# Designing a minibinder for 6-carboxy-5,6,7,8-tetrahydropterin synthase

The target is bacterial 6-carboxy-5,6,7,8-tetrahydropterin synthase.

Target sequence: MTLQIVLARKEHFCASHRLYNPDCDEEWNRHTYGPCSNPNGHGHNYFIEVYVAGITDPLTGMVMNLTDLKKILQTVILDNVDHKHLNLDVPFLQGIIPTTENVANAFWKELDPHFPNGSLKKLVLHETDKNWVEISR

Starting binder sequence: DEDEEFNKKAFEIQKELVKLMQKLAKEGLAKELRIDLEMDEDGEGPEAEISVELDDKVSKKDKERVDSLIEELEDLLN

A model of the two together, with the target as the first chain:
């Protein structure tokens, strides 16, 4: 007797970043990341998708309030990254090389505690129309 | 404030829709409720798209009630 309830929210943000490992020299970084290691950075229009599903709350019968999903994504992620430099302006990315994979994983770690037990099911982060990362539970 | 009151209205409609869908699921007549929220790139603002998976045996009355709740919730979210 279990209804599947799926809530999805899709948002976009713009941010700049640099792919650079400070433990390696400039030649290694240039060889490894190429143009993405440009010291002045570069930017993308990111697209993020968040999917929430799971066991309903006995009191409300819902996985989550739709406005709470909006607020969580806005306050936990978008307010911290939109129009920001991912290497410099985002505390939860400090010390992380901001590849799409690492950024997506960091977003997952920041978001997951805000959702009822295991209800965050999937996160998709698009760096471009052709480059994306999917994390699922 | 007015945004808080509007959010409470949407929440009440969401609860009613989920309650009906759970009743139908208990009867073996519903499997899924899906709510997708995204910006409409063609410029009319955010779009909510709500879809359900209902068995063909669902009464017309129940289907009309589900459809009505979906429409009302989409109106509040869009």
């Amino acid at each position: 007797m279990t209804l599947q309830i799926v809530l999805a929210r899709k948002e976009h943000f713009c941010a700049s970043h640099r792919l650079y490992n400070p433990d390696c020299d400039e030649e290694w970084n240039r060889h490894t990341y190429g143009p993405c290691s440009n010291p002045n950075g570069h930017g993308h229009n990111y697209f993020i998708e968040v999917y929430v599903a799971g066991i309903t709350d006995p009191l409300t019968g819902m996985v989550m309030n739709l406005t709470d999903l909006k607020k969580i994504l806005q306050t936990v992620i978008l307010d911290n990254v939109d129009h920001k430099h991912l290497n410099l302006d985002v505390p939860f990315l400090q010390g992380i090389i901001p590849t799409t994979e690492n950024v997506a994983n960091a977003f997952w770690k920041e978001l997951d505690p805000h959702f009822p037990n295991g209800s965050l099911k999937k996160l998709v982060l698009h760096e471009t129309d052709k480059n994306w990362v999917e994390i699922s539970r | 404030d007015e945004d808080e009151e509007f959010n409470k209205k949407a929440f009440e409609i969401q609860k009613e829709l989920v309650k009906l869908m759970q009743k139908l699921a208990k009867e073996g007549l519903a499997k899924e409720l899906r709510i997708d929220l995204e910006m409409d790139e063609d410029g009319e603002g955010p779009e909510a798209e709500i879809s359900v998976e209902l068995d063909d045996k669902v009464s017309k009355k129940d289907k009309e009630r589900v459809d009505s709740l979906i429409e009302e919730l989409e109106d509040l979210l869009n």

Every structure and outcome here is a computed prediction, and none comes from a binding experiment.

## 1. Q22->L and L37->W

In the binder's first helix, Q22 only grazes target L3, T56 and G61. In its first strand, L37 forms backbone hydrogen bonds with target A8 and K10 and rests against R9 and L66.

Together the mutations are predicted to be helpful, and this becomes the working design. L22 settles against target L3 and T56, while W37 keeps the old contacts and reaches helical T67 and K70. Elsewhere, binder E41 meets target H12 and binder L73 meets target L66, although binder F11 and Q14 leave target M62 and binder E38 loses its salt bridge to target K10. Added nonpolar contact is a plausible reason for the gain, but either mutation could be responsible.

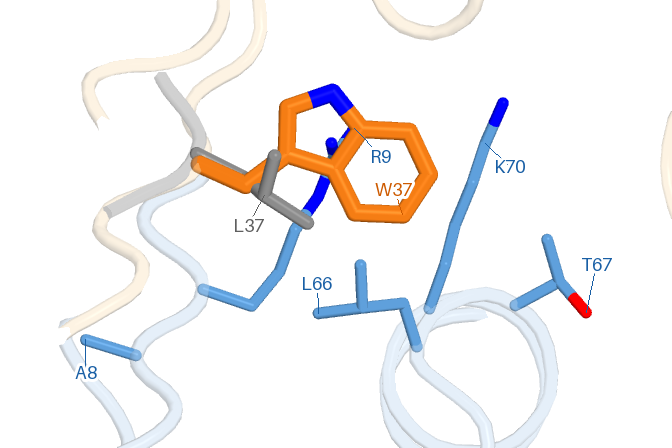
L37->W beside target A8, R9, L66, T67 and K70, with the old side chain gray, the new one orange and target residues blue. Only one of the repeated predictions is pictured each time, with dashes for its possible hydrogen bonds; only those that persist from model to model count as bonds in the text.

## 2. F11->M

Binder F11, in the first helix, lies against target N65.

Methionine is predicted to be harmless but no improvement, so it is not kept. It touches the same residue, while minor contacts elsewhere come and go. An aromatic ring seems unnecessary here.

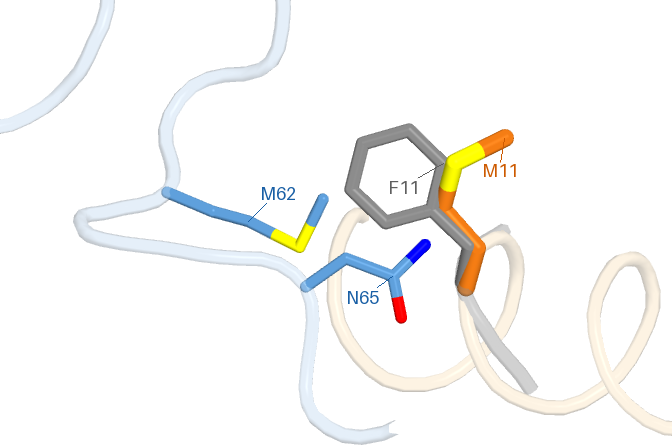
F11->M with target M62 and N65.

## 3. V18->L and K31->R

The binder's helical V18 contacts target I5 and V63, and its strand residue K31 pairs with target Q4 through the backbone.

This combination is predicted to be very harmful and is discarded. The binder no longer has a reliable placement. Arginine can make the same backbone bond as lysine, so crowding by the larger leucine is a reasonable suspicion, though untested on its own.

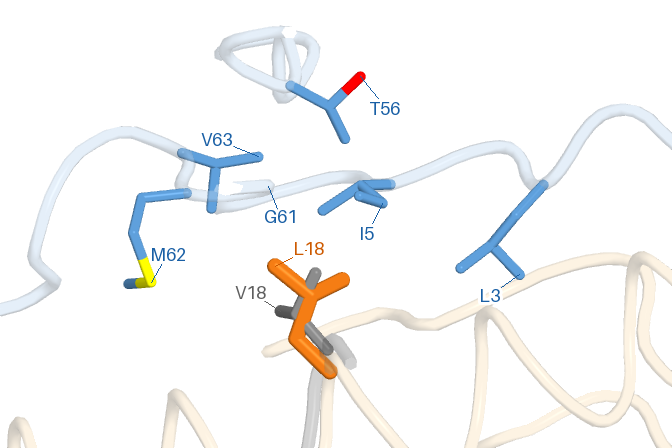
V18->L among target L3, I5, T56, G61, M62 and V63.

## 4. A30->K and E32->D

Binder A30, in the loop before the first strand, brushes target L3. E32, within that strand, has only marginal contact with target L3 and Q4.

The pair is predicted to be severely harmful, and the working design stands. No dependable complex emerges, which such light contacts do not explain. Aspartate is generally a poor strand former and might unsettle the binder itself.

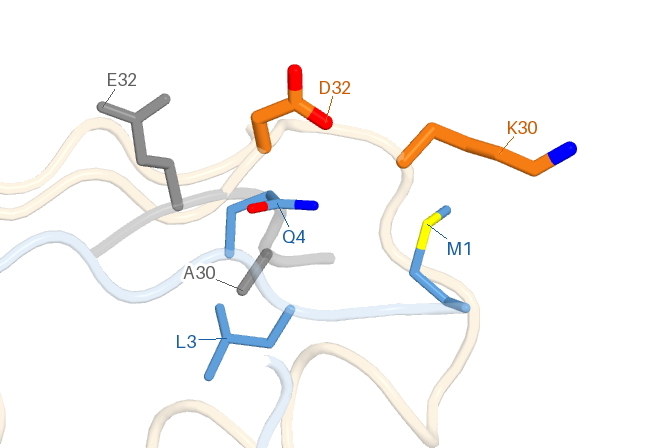
A30->K and E32->D near target M1, L3 and Q4, with the variant overlaid on the earlier design's pose.

## 5. L22->E and L73->I

Binder L22 rests on target L3 and T56, while L73, in the binder's second helix, touches target L66.

These mutations are dropped, as their effect is predicted to be strongly harmful. The binder's position becomes uncertain. Glutamate brings charge to a largely nonpolar contact, and isoleucine suits a helix less well than leucine, so either could contribute.

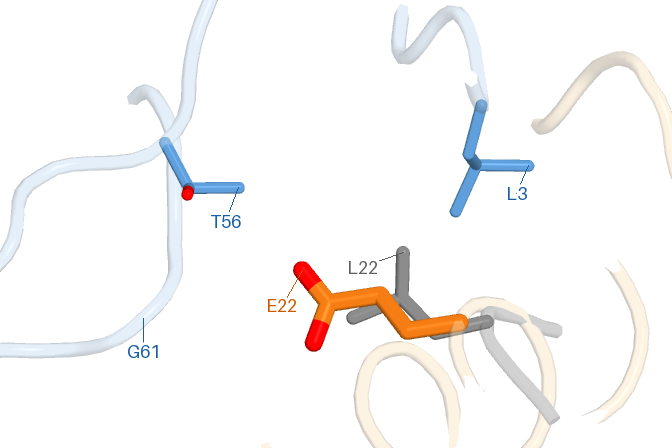
L22->E facing target L3, T56 and G61.

## 6. I35->E

I35 sits in the middle of the binder's first strand. Its backbone bonds to target V6 and A8, and its side chain lies against target L7 and L66.

This single mutation is predicted to be very harmful and is rejected. The prediction cannot settle on a bound arrangement. A carboxylate between two leucines would probably give up water without finding a polar partner, a cost that backbone pairing apparently cannot offset.

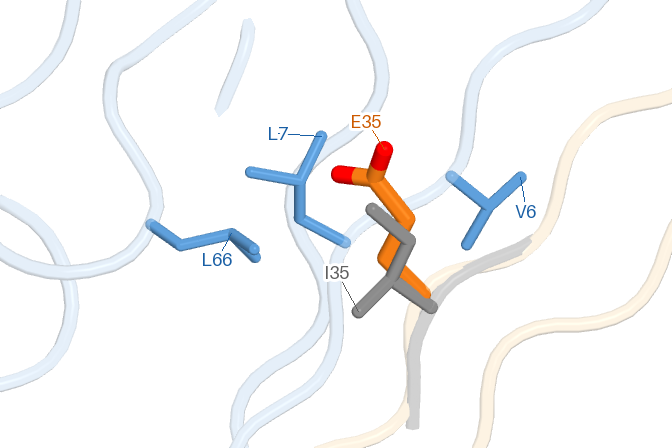
I35->E alongside target V6, L7 and L66.

## 7. M21->R and L33->M

The binder's helical M21 contacts target L3. Its strand residue L33 touches target I5 and makes backbone hydrogen bonds with Q4 and V6.

The result is predicted to be highly harmful, leaving the working design unchanged. There is no trustworthy complex to inspect. Arginine may disrupt the nonpolar cover over target L3, although methionine may also fit poorly beside I5.

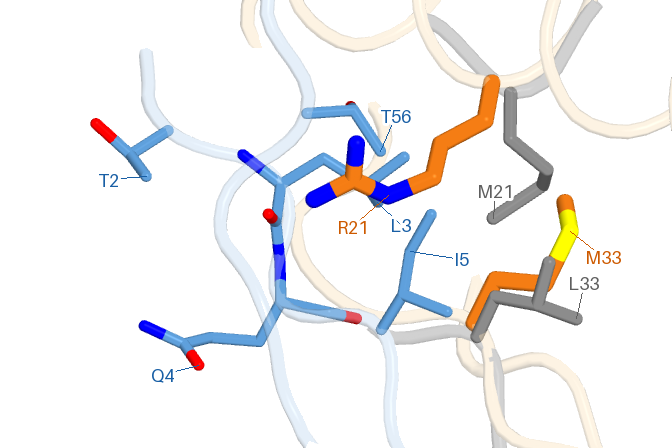
L33->M and M21->R near target T2, L3, Q4, I5 and T56, with the variant superimposed on the earlier design's pose.

## 8. K26->V and E41->D

K26, in the binder's first helix, touches target P58. Binder E41, in a loop, lies against target H12 and hydrogen bonds to it.

The two mutations are predicted to be harmless, with no real gain, and are not adopted. V26 has no lasting contact with the target, while D41 preserves both interactions with H12. Binder F11 gains contact with target M62, and binder V18 and L22 with target G61. The P58 contact looks dispensable, and a shorter acid seems adequate at 41.

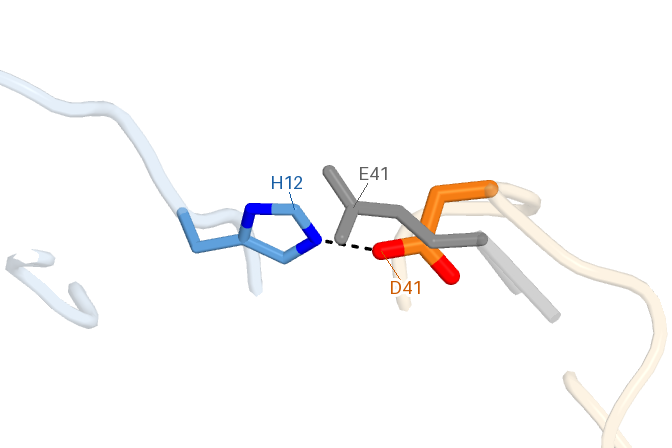
E41->D next to target H12.

## 9. N7->F and E32->I

Binder N7, early in the first helix, rests against target T67. Binder E32 skims target L3 and Q4 from the strand.

This design is set aside because the changes are predicted to be very harmful. F7 only grazes target T67 and K70, and I32 remains as peripheral as the glutamate. Binder R34 gains target Y51, while binder L73 loses target L66. The new hydrophobic groups find little to cover, but these modest shifts do not account for so large a setback.

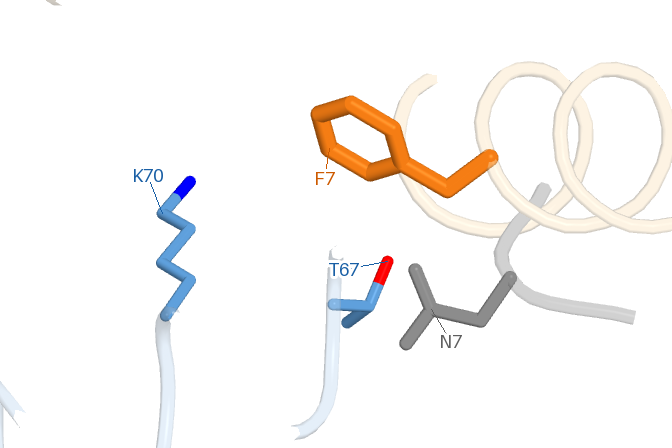
N7->F near target T67 and K70.

## 10. M21->F and E32->R

Binder M21 covers target L3, and binder E32 makes glancing contact with target L3 and Q4.

Replacing both is predicted to be severely harmful, and neither change is retained. The binder cannot be placed with confidence. A rigid ring may not fit where methionine does, or the charge reversal may disturb the binder's strand. Positions 21 and 32 have each appeared only in damaging pairs, so the cause stays open.

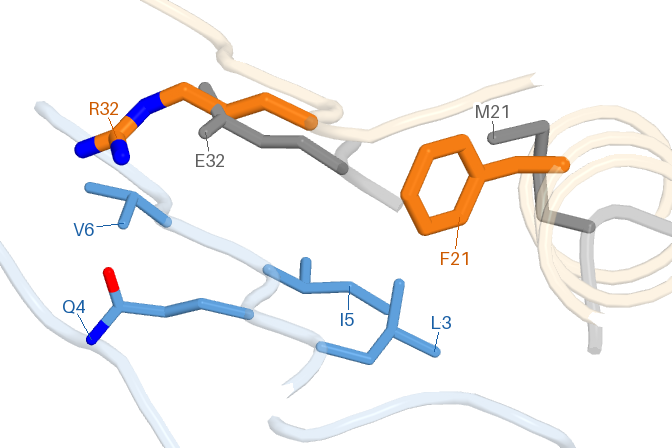
M21->F and E32->R with target L3, Q4, I5 and V6.

## 11. Q14->V

From the binder's first helix, Q14 lies against target V63 and L66 and hydrogen bonds to the backbone of target M64 and L66.

Valine is predicted to be strongly harmful, so glutamine stays. The modelled complex loses any well-defined arrangement. Valine is shorter and has no side-chain amide, which probably leaves those target backbone groups without a partner.

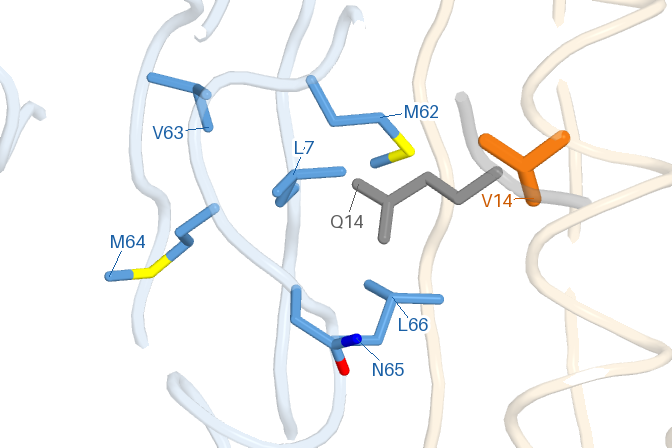
Q14->V beside target L7, M62, V63, M64, N65 and L66.

## 12. E38->P

E38, at the end of the binder's first strand, contacts target K10.

Proline is predicted to be harmless, without enough benefit to replace the working design. It still touches target K10. Binder M39 gains target H12 and F47, whereas binder W37 loses target T67 and binder E41 no longer rests on H12. Proline is likely tolerated because the backbone pairing uses positions 37 and 39, leaving the amide hydrogen of 38 out of it.

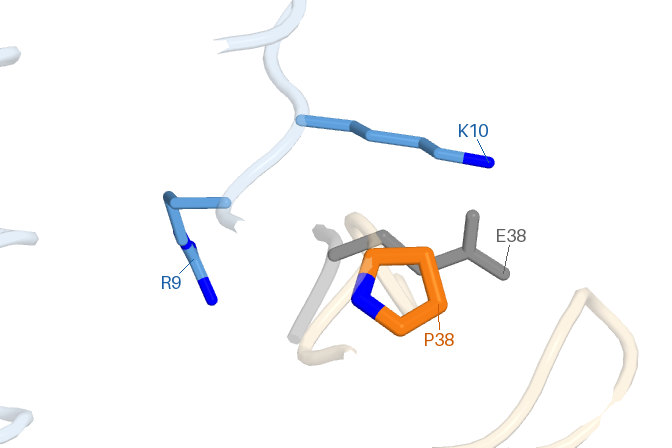
E38->P next to target R9 and K10.

## 13. E32->D and R34->S

Both positions belong to the binder's first strand. E32 is only lightly in touch with target L3 and Q4, while R34 lies across target V6.

The double mutation is predicted to be very harmful and is not carried forward. No convincing bound structure results. Serine is probably too short to cover target V6, but E32->D also appears in design 4, so the aspartate is just as suspect.

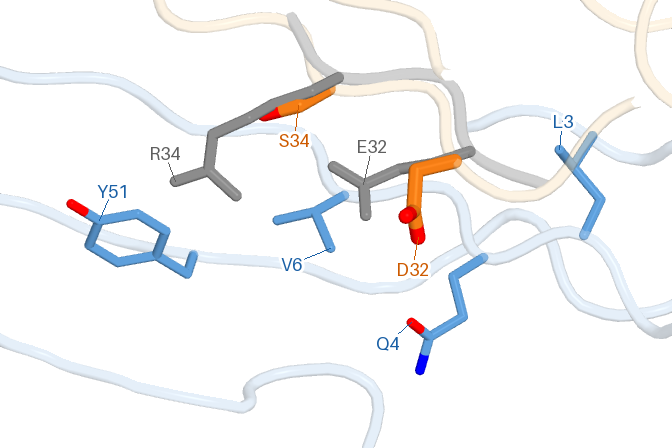
E32->D and R34->S with target L3, Q4, V6 and Y51.

## 14. M39->E and E41->S

In the binder loop after the first strand, M39 forms a backbone hydrogen bond with target K10 and touches E11. Binder E41 contacts and hydrogen bonds to target H12.

The pair is predicted to be helpful and gives a new working design. E39 retains the methionine's contacts and adds a salt bridge to target R9, despite approaching the like-charged E11. S41 stays against H12 without the hydrogen bond, and binder L73 leaves target L66. The salt bridge is an attractive explanation, though removing the charge at 41 may also matter.

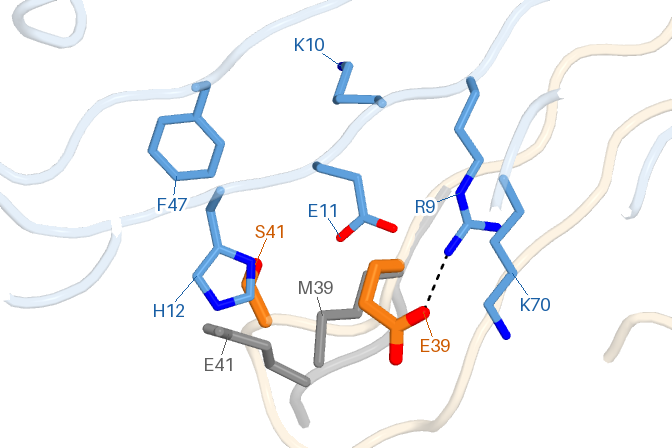
M39->E and E41->S among target R9, K10, E11, H12, F47 and K70.

## 15. W37->L

This mutation restores the starting residue. Binder W37 pairs with the backbone of target A8 and K10, and its side chain touches R9, L66, T67 and K70.

The reversal is predicted to be harmful, so tryptophan remains. Leucine keeps the backbone bonds and the contacts with R9 and L66, but falls short of T67 and K70. With position 37 now changed alone, the large ring's reach onto the target helix looks valuable in itself.

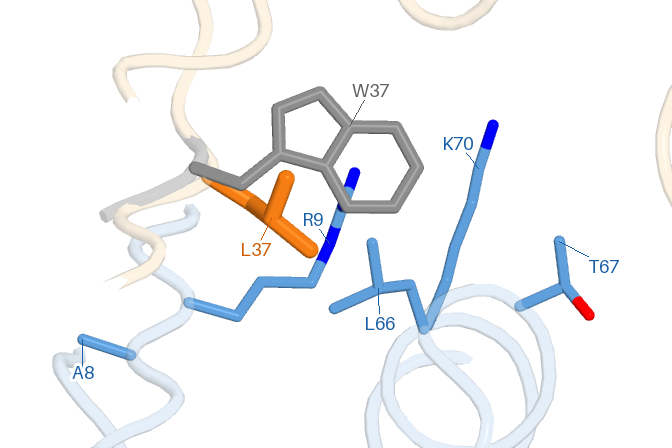
W37->L with target A8, R9, L66, T67 and K70.

## 16. V18->T

In the working design, the binder's helical V18 lies against target I5.

Threonine is predicted to be helpful and is adopted. T18 contacts target M62 instead, and binder L33 also loses its contact with target I5. Threonine is close to valine in size, which would avoid the crowding suspected for leucine in design 3. No new hydrogen bond to the target appears, however, and the contacts do not clearly explain the gain.

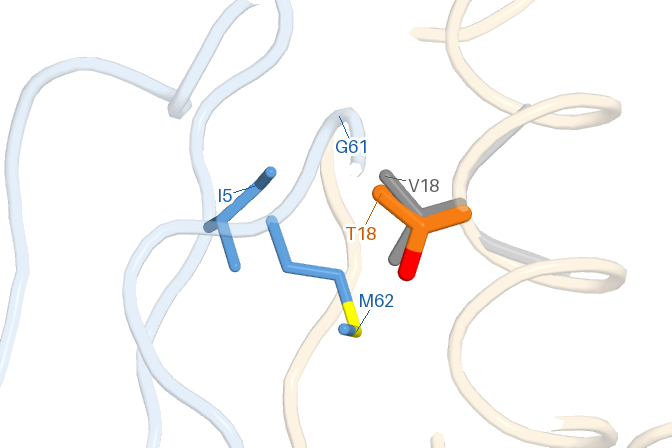
V18->T near target I5, G61 and M62.

## The resulting binder

Design 16 is the best overall, carrying V18->T, Q22->L, L37->W, M39->E and E41->S. It is predicted to be a large improvement on the start, and its interface is modelled with confidence.

Final binder sequence: DEDEEFNKKAFEIQKELTKLMLKLAKEGLAKELRIDWEEDSDGEGPEAEISVELDDKVSKKDKERVDSLIEELEDLLN

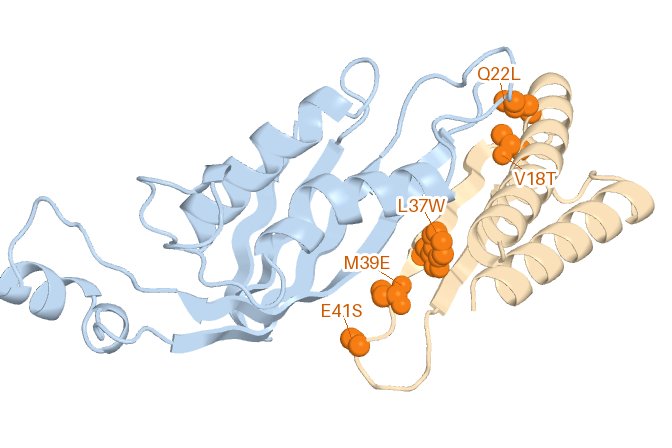
The whole final complex, with the target pale blue, the binder pale orange and side chains that differ from the start as orange spheres.

## What the target asks of a binder

The predictions favor a strand that pairs with the target's own, joining binder positions 31, 33, 35, 37 and 39 to the backbone of target Q4, V6, A8 and K10. Along it, they favor a hydrophobic side chain at 35 against target L7 and L66, and a large aromatic at 37 that reaches the target helix. Glutamate at 39, facing target R9, is favored in combination with serine at 41.

On the binder's first helix, the predictions favor glutamine at 14 to hydrogen bond with the backbone of target M64 and L66, and a compact threonine at 18 beside target M62. Nonpolar M21 and L22 cover target L3, although neither is tested alone. Positions 11, 26 and 38 appear more forgiving.

The clearest things to avoid are an acid at 35, a short nonpolar residue at 14 and a return to leucine at 37. Evidence from paired mutations also suggests caution with extra bulk at 7, 18 or 21, charge at 21 or 22, and any replacement of E32, even though it makes little contact with the target.